# Designing a nanobody against a putative pterin-4-alpha-carbinolamine dehydratase

The target is a putative pterin-4-alpha-carbinolamine dehydratase from Sphaerotilaceae.

Target sequence: MTLADLPTHCSNEVTALSEAEVSDLLDQISGWRLTQGALERRINFPNFHQTMAFVNAVAQLANEQDHHPDMHIAYGRCVVRFNTHSVRGISVNDFICAQLVNAMQPTSA

Starting nanobody, numbered sequentially rather than by an antibody scheme: QVQLQESGGGLVQPGGSLRLSCAASGTIFGIKAMGWYRQAPGKERELVASIFLFGTIKYAESVEGRFTISRDNVKNTLYLQMNSLKPEDTAMYYCRDLIYKSWGQGTQVTVSS

Here is the predicted structure of the unmutated complex.
Amino acid sequence: MTLADLPTHCSNEVTALSEAEVSDLLDQISGWRLTQGALERRINFPNFHQTMAFVNAVAQLANEQDHHPDMHIAYGRCVVRFNTHSVRGISVNDFICAQLVNAMQPTSA
Amino acid sequence: QVQLQESGGGLVQPGGSLRLSCAASGTIFGIKAMGWYRQAPGKERELVASIFLFGTIKYAESVEGRFTISRDNVKNTLYLQMNSLKPEDTAMYYCRDLIYKSWGQGTQVTVSS
Repeated sequence: MTLADLPTHCSNEVTALSEAEVSDLLDQISGWRLTQGALERRINFPNFHQTMAFVNAVAQLANEQDHHPDMHIAYGRCVVRFNTHSVRGISVNDFICAQLVNAMQPTSA
Repeated sequence: QVQLQESGGGLVQPGGSLRLSCAASGTIFGIKAMGWYRQAPGKERELVASIFLFGTIKYAESVEGRFTISRDNVKNTLYLQMNSLKPEDTAMYYCRDLIYKSWGQGTQVTVSS
């Protein structure tokens, strides 16, 4: 399974990915790691205005996808966490949303 | 689904200017990360300019200083101001949503005397 083969829209019918599948997809996506049962990305910002612009963009994305993260917000930081409660694990939807978040702003390499 | 429609192409003499527009519709997600691409006959599509969530802008080296990308999030419209046009800029120009990877239909720009 490759990251490039995933659709850009989440599905209501998903299953939990195996540990091997999650590891393989994580190797293909930048900026995310598996932490305590969720795909997690930590993003820093120079100020609260940019932090909230990012948060609001993720919120709009999540509402369009009907797949919602947990977010921890501080003055210049947002930690975004995706998992799939219905399968009690990680599904392709978590990786679909992670890719969409990454497409909003290029990462510094 | 995001629908993208380009306009503003046409025939112009070298040194002239054109302003391309790309109207986005079909989603409230908007135009948060967008790009302009072009394809000359016999060549692959190439990125011309992109604009991202925080206003980070990237240009192809061949157009930097002559082209300006901008957007209007209220009108959901992306723009490309093209100045000092050269025959080498002749191509079909496409708007793209970089998040959902959607393409517009294209608008032709022809620079010739």

All structures and binding effects here are computed, and only experiments could confirm them.

## Round 1: Phe52 to Gly, Phe54 to Leu

Both phenylalanines sit in the binder's CDR2 loop. Phe52 rests on target Gln105 and Pro106, while binder Phe54 contacts target Phe45, Gln50, Phe54 and Gln105. With glycine and leucine in their places, the design ranks worse, and the starting nanobody remains the working design. No reliable bound arrangement emerges. Lost aromatic surface may be responsible, but the two effects cannot be separated.

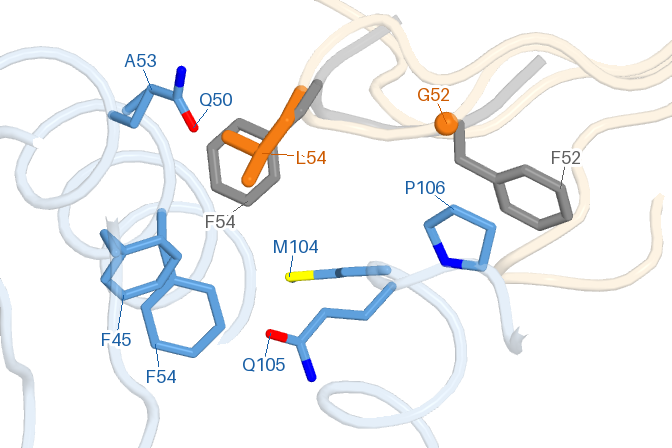
Binder Phe52 to Gly and Phe54 to Leu (old side chains gray, new orange) beside target Phe45, Gln105 and Pro106 (blue). In every panel, a dashed line is a polar contact in that particular model; only those that persist from model to model count as bonds in the text.

## Round 2: Leu53 to Asn, Leu98 to Val

Binder Leu53 in CDR2 lies against target Phe54, Ala57 and Met104, with a backbone-to-backbone hydrogen bond to Met104. Leu98 in CDR3 only grazes target Ala103. Predicted affinity decreases sharply, and the complex cannot be modelled with confidence. Asparagine is the likelier cause, since its polar amide is poorly matched to a hydrophobic patch.

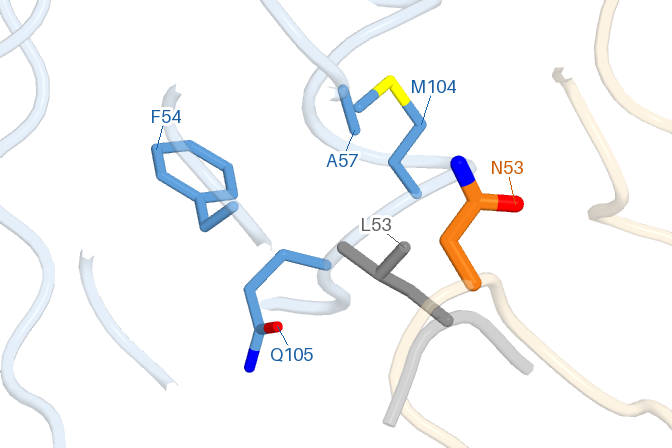
Binder Leu53 to Asn near target Phe54, Ala57 and Met104.

## Round 3: Lys32 to Tyr, Phe54 to Leu

Lys32 in CDR1 brushes target Ala57, Gln60 and Met104, while binder Phe54 covers the area around target Phe45. The variant is predicted to bind more tightly and becomes the working design. Tyr32 meets target Ala57 and hydrogen-bonds to Gln60. Leu54 retains target Phe45 and Gln105, although binder Leu53 and Thr56 lose hydrogen bonds to Gln105. Tyrosine's ring and hydroxyl plausibly suit this partly polar helix face, but neither mutation is tested alone.

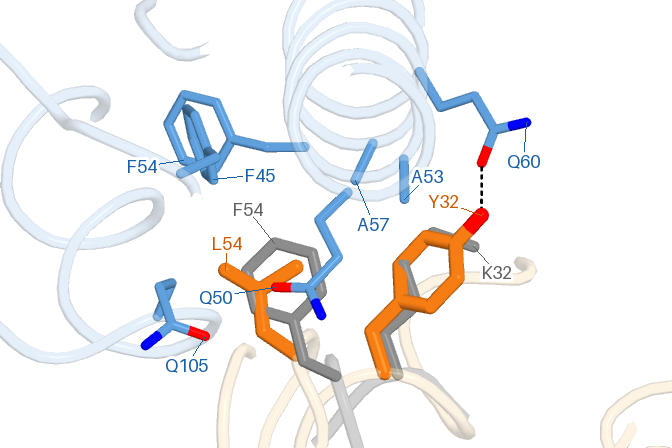
Binder Lys32 to Tyr and Phe54 to Leu with target Phe45, Ala57 and Gln60.

## Round 4: Leu53 to Ile

Binder Leu53, seated on target Phe54, Ala57 and Met104, becomes its isomer. The modelled interaction gets much weaker. Ile53 keeps the backbone bond and touches target Met104 and Gln105, but loses Phe54 and Ala57. Branching closer to the backbone apparently gives the wrong shape for this patch, despite similar hydrophobicity.

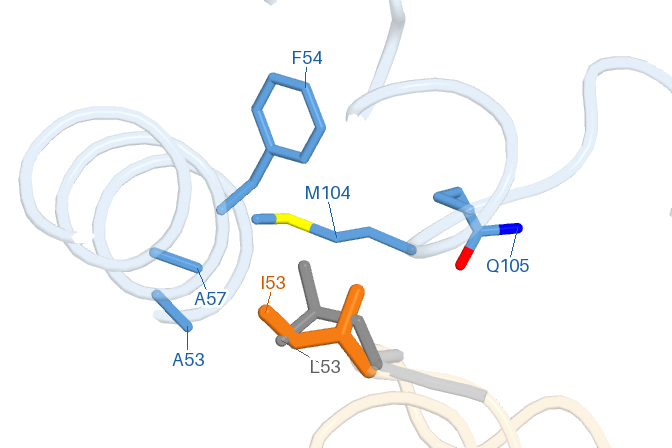
Binder Leu53 to Ile beside target Phe54, Ala57 and Met104.

## Round 5: Phe52 to Tyr, Thr56 to Glu, Ile99 to Val

In CDR2, Phe52 rests on target Pro106 and Thr56 skims Gln105. In CDR3, Ile99 contacts target Leu100 and Met104. The variant ranks better, and all three mutations are carried forward. Tyr52 stays on the proline, Glu56 finds no lasting partner, and Val99 adds target Ala103. Binder Tyr32 gains a hydrogen bond to target Glu64, while binder Phe29 and Leu54 lose some contacts. Valine may fit the helix more closely, though this round cannot assign credit.

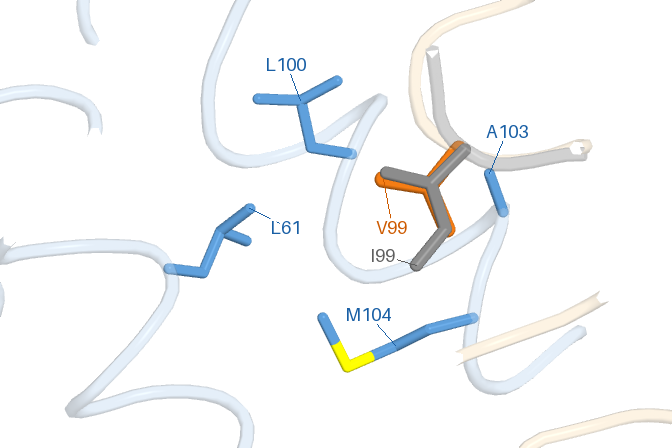
Binder Ile99 to Val against target Leu100, Ala103 and Met104.

## Round 6: Tyr52 to Leu, Leu54 to Trp

Binder Tyr52 and Leu54 touch target Pro106 and Phe45, respectively. The double mutant is far inferior by the score, and its placement on the target is uncertain. Leucine gives up the flat ring that often pairs well with proline, and tryptophan may be too bulky at position 54.

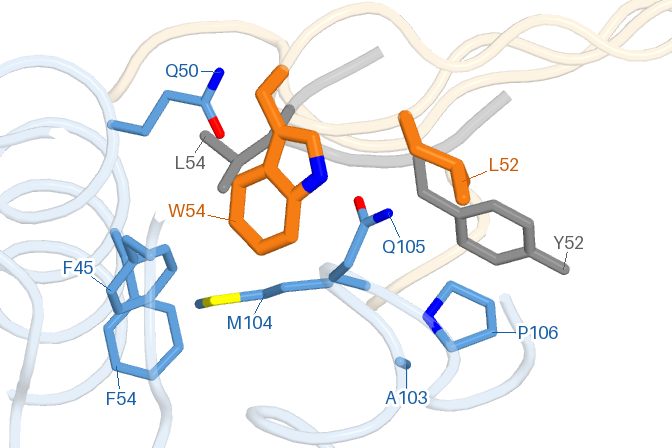
Binder Tyr52 to Leu and Leu54 to Trp near target Phe45 and Pro106.

## Round 7: Tyr52 to Phe, Tyr100 to Leu

Binder Tyr52 lies on target Pro106, and Tyr100 in CDR3 hydrogen-bonds to target Glu64. Predicted affinity decreases. Phe52 preserves the proline contact, but the new leucine only grazes target Thr8 and Leu100. The lost hydrogen bond is the more evident explanation, as leucine has no donor to offer a carboxylate.

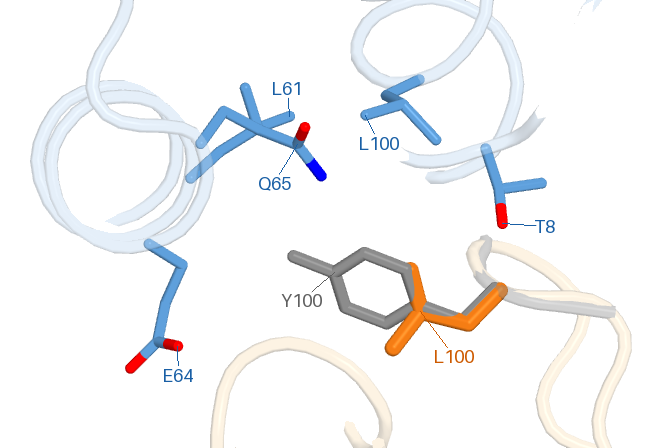
Binder Tyr100 to Leu with target Thr8, Glu64 and Leu100.

## Round 8: Tyr32 to Lys, Tyr52 to Glu

Charged residues replace binder Tyr32, which contacts target Ala57 and Met104 and bonds to Glu64, and binder Tyr52, which covers target Pro106. The result ranks far worse, with no dependable binding geometry. Both rings cover nonpolar surface, where stripping water from a charge would probably be costly.

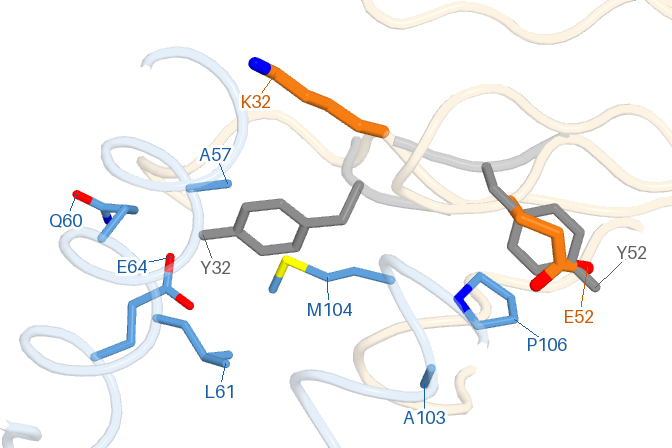
Binder Tyr32 to Lys and Tyr52 to Glu, overlaid on the working design's pose, near target Ala57, Glu64 and Pro106.

## Round 9: Tyr32 to Trp, Leu54 to Val

Binder Tyr32 spans target Ala57, Glu64 and Met104, and binder Leu54 touches target Phe45. Predicted affinity is essentially unchanged, so the working design stays. Trp32 lacks the hydrogen bond but lies against target Ala57, Gln60, Leu61 and Met104. Val54 meets target Phe45 and Gln50. Broader packing may compensate for the missing bond.

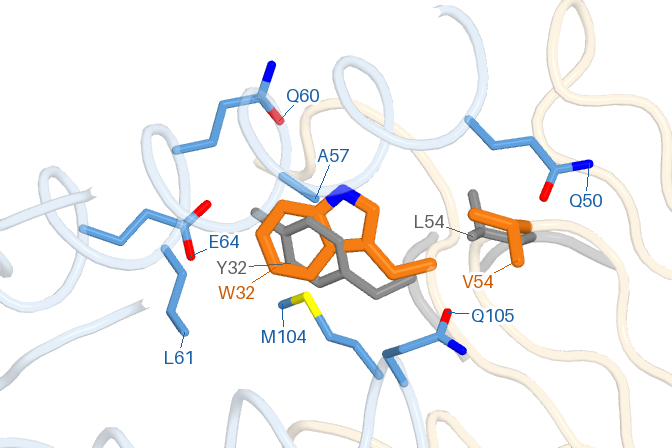
Binder Tyr32 to Trp and Leu54 to Val with target Gln50, Ala57, Leu61 and Met104.

## Round 10: Phe29 to Leu, Tyr32 to Asp, Tyr100 to Pro

Phe29 in CDR1 leans on target Gln60, and both binder tyrosines hydrogen-bond to target Glu64. The triple mutant is predicted to bind far more weakly and cannot be placed reliably. Probably several harms combine: two donors disappear, aspartate brings negative charge toward the glutamate, and proline constrains CDR3.

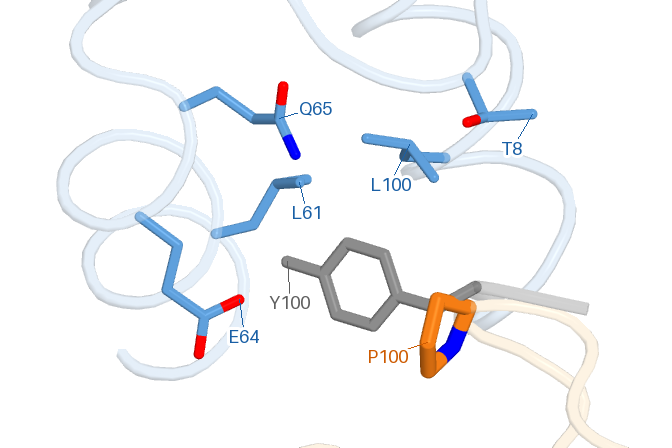
Binder Tyr100 to Pro near target Leu61, Glu64 and Gln65.

## Round 11: Tyr32 to Met, Leu53 to Phe

Both binder residues contact target Ala57 and Met104; Tyr32 also bonds to target Glu64, and Leu53 touches target Phe54. The modelled interaction becomes much weaker. Met32 keeps the nonpolar contacts without the hydrogen bond. Phe53 adds target Ala53 but loses the backbone bond to Met104. Hydrophobic contact alone seems insufficient here.

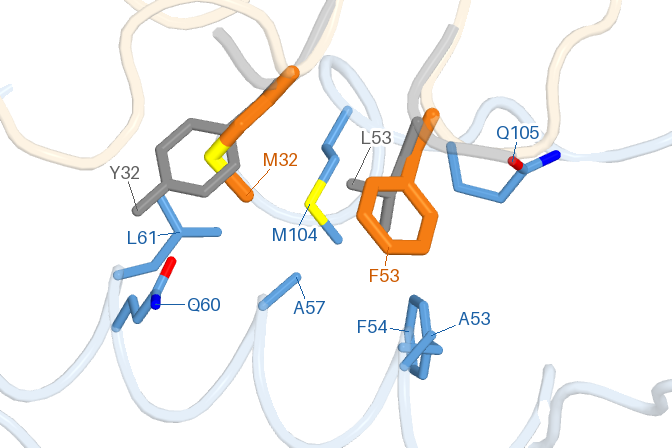
Binder Tyr32 to Met and Leu53 to Phe beside target Ala53, Ala57 and Met104.

## Round 12: Val99 to Ile

Binder Val99, lying on target Leu100, Ala103 and Met104, reverts to isoleucine. The design ranks worse, which supports a contribution from valine in round 5. Isoleucine touches the same residues, so the contacts do not explain the preference.

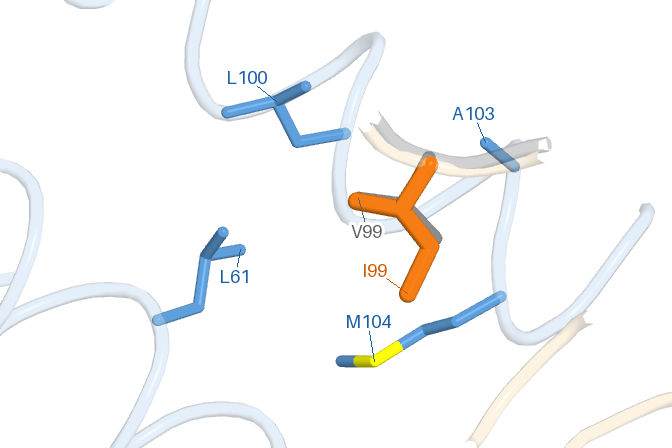
Binder Val99 to Ile against target Leu100, Ala103 and Met104.

## Round 13: Ile28 to Gly

Ile28 in CDR1 makes only glancing contact with target Gln60. Without its side chain, predicted affinity increases greatly, and Gly28 joins the working design. The glycine itself scarcely reaches target Glu64, but binder Phe29 now settles against target His9 and Glu64, and the backbone of binder Gly30 hydrogen-bonds to that glutamate. Glycine's conformational freedom probably lets the loop position these neighbours better.

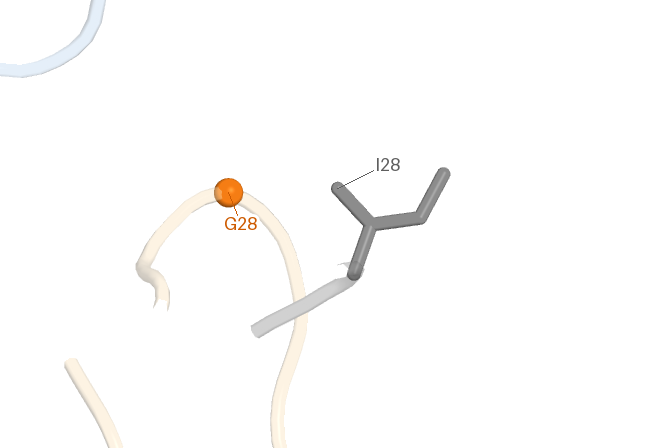
Binder Ile28 to Gly, with the old binder overlaid on the new pose and no target residue close enough to draw.

## Round 14: Leu53 to Phe, Tyr100 to Ala, Lys101 to Gly

Binder Leu53 occupies the hydrophobic patch. In CDR3, Tyr100 now contacts target His9 and Leu61 and bonds to Glu64 and Gln65, while Lys101 touches target Thr8. By the score, the variant is far inferior. Phe53 keeps the patch contacts and backbone bond, but Ala100 and Gly101 make no stable contact, and binder Gly30 loses its bond. The stripped CDR3 side chains likely account for part of the decline.

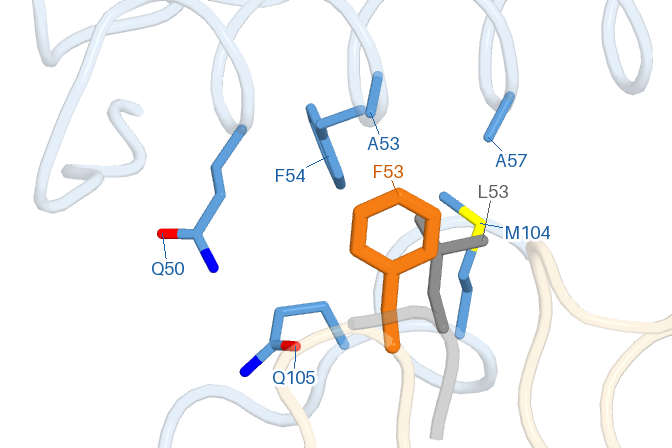
Binder Leu53 to Phe with target Ala53, Phe54, Ala57 and Met104.

## Round 15: Tyr32 to Arg, Leu53 to Phe

Binder Tyr32 now contacts target Ala57, Gln60, Leu61, Glu64 and Met104, hydrogen-bonding to Glu64 and the Leu61 backbone. Binder Leu53 holds the adjoining patch. The pair of mutations ranks far worse. Arg32 forms a salt bridge with target Glu64 but loses the ring's packing, and Phe53 loses target Ala57 and the backbone bond. A charge pair apparently cannot repay these losses.

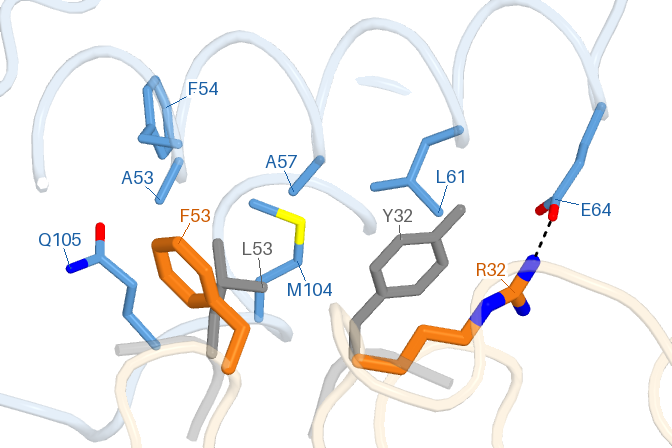
Binder Tyr32 to Arg and Leu53 to Phe near target Phe54, Glu64 and Met104.

## Round 16: Leu54 to Phe, Tyr100 to Arg

Binder Leu54 touches target Phe45, while binder Tyr100 engages target His9, Leu61, Glu64 and Gln65. Binding is predicted to be much weaker. The restored phenylalanine adds target Gln50, and Arg100 makes only a salt bridge to target Glu64. Binder Gly30 and Tyr32 each lose a hydrogen bond, suggesting that arginine disturbs the network around the glutamate.

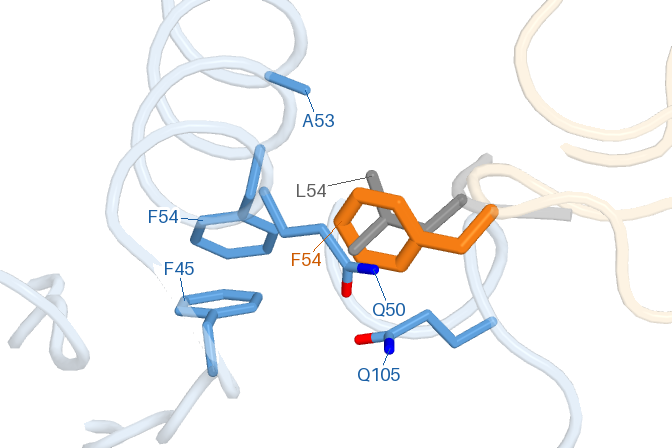
Binder Leu54 to Phe beside target Phe45 and Gln50.

## Round 17: Tyr32 to Ala

This mutation removes the binder ring that lies between the target's Ala57 to Glu64 stretch and Met104. Predicted affinity decreases steeply. Ala32 merely brushes target Met104, and the contacts of binder Phe29 with His9 and Gly30 with Glu64 vanish. This isolates the importance of Tyr32, which probably also steadies CDR1.

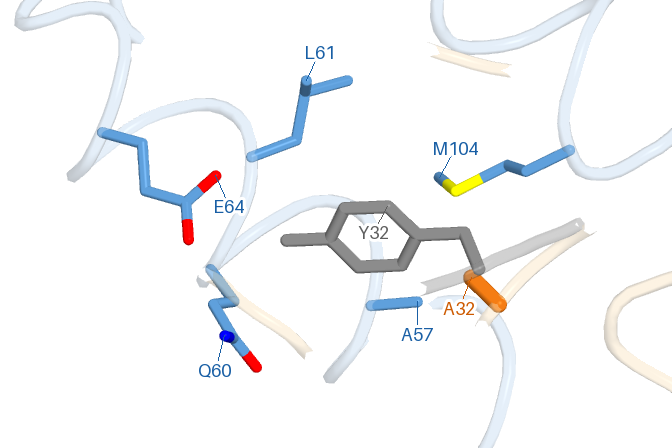
Binder Tyr32 to Ala with target Ala57, Leu61, Glu64 and Met104.

## Round 18: Gly30 to Gln, Tyr52 to Asn

Binder Gly30 bonds through its backbone to target Glu64, and binder Tyr52 covers target Pro106. The modelled interaction gets far weaker. Asn52 still touches the proline, but Gln30 loses the bond and binder Phe29 leaves target His9 and Glu64. A side chain at position 30 may disfavor the loop's shape, although the missing ring could also matter.

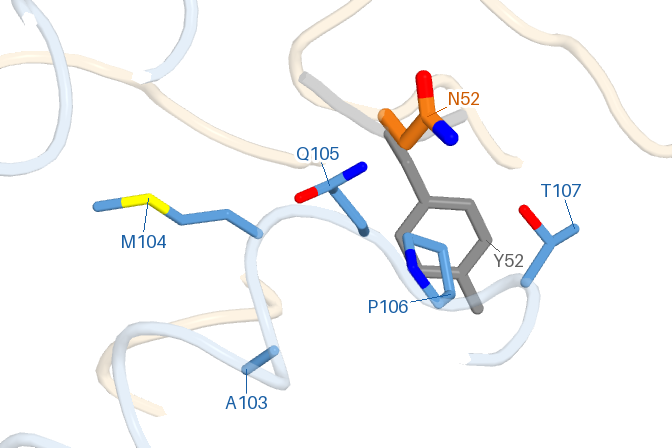
Binder Tyr52 to Asn near target Gln105 and Pro106.

## Round 19: Tyr32 to Val, Tyr52 to Trp

Binder Tyr32, bonded to target Leu61 and Glu64, shrinks, while binder Tyr52, on target Pro106, grows. The variant ranks far worse. Trp52 keeps the proline contact, but Val32 reaches only target Met104, and binder Phe29 and Gly30 lose their hold. The resemblance to round 17 points to position 32 as the likelier cause.

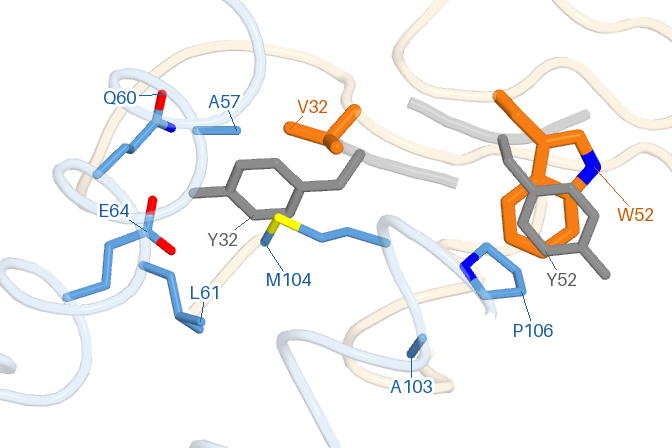
Binder Tyr32 to Val and Tyr52 to Trp with target Glu64, Met104 and Pro106.

## The resulting design and the target's preferences

The best design is that of round 13, which ranks far better than the start and has a confidently modelled interface. It carries Ile28 to Gly, Lys32 to Tyr, Phe52 to Tyr, Phe54 to Leu, Thr56 to Glu and Ile99 to Val.

Final sequence: QVQLQESGGGLVQPGGSLRLSCAASGTGFGIYAMGWYRQAPGKERELVASIYLLGEIKYAESVEGRFTISRDNVKNTLYLQMNSLKPEDTAMYYCRDLVYKSWGQGTQVTVSS

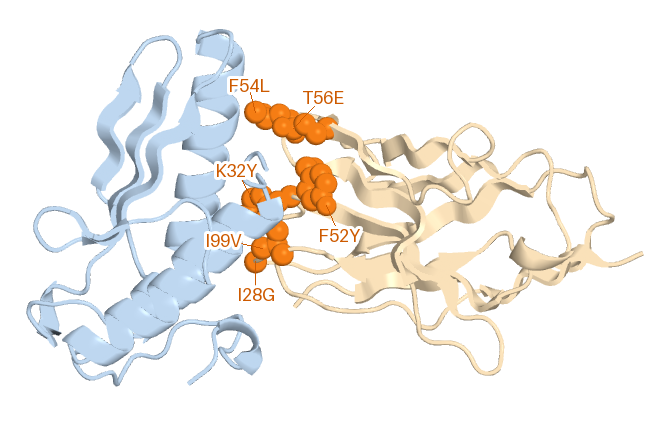
The final complex, with the target pale blue, the binder pale orange and the changed side chains as orange spheres.

The predictions favor a binder that surrounds target Glu64 with neutral hydrogen-bond donors while covering the nonpolar surface nearby. Binder Tyr32 and Tyr100 do both, and tryptophan appears tolerable at 32. Glycines at 28 and 30 seem to let CDR1 add a backbone bond and bring Phe29 against target His9.

Around target Met104, the predictions favor precise aliphatic shapes: leucine at binder position 53 and valine at 99, each preferred to isoleucine. An aromatic ring at 52 appears to suit target Pro106, and a modest hydrophobic residue at 54 suits target Phe45, though both conclusions rest on combined mutations. Binder Glu56 has no demonstrated role.

The changes to avoid, by these predictions, are small or charged residues at binder positions 32 and 100, even when a salt bridge forms, and polar, bulkier or differently branched residues at 53.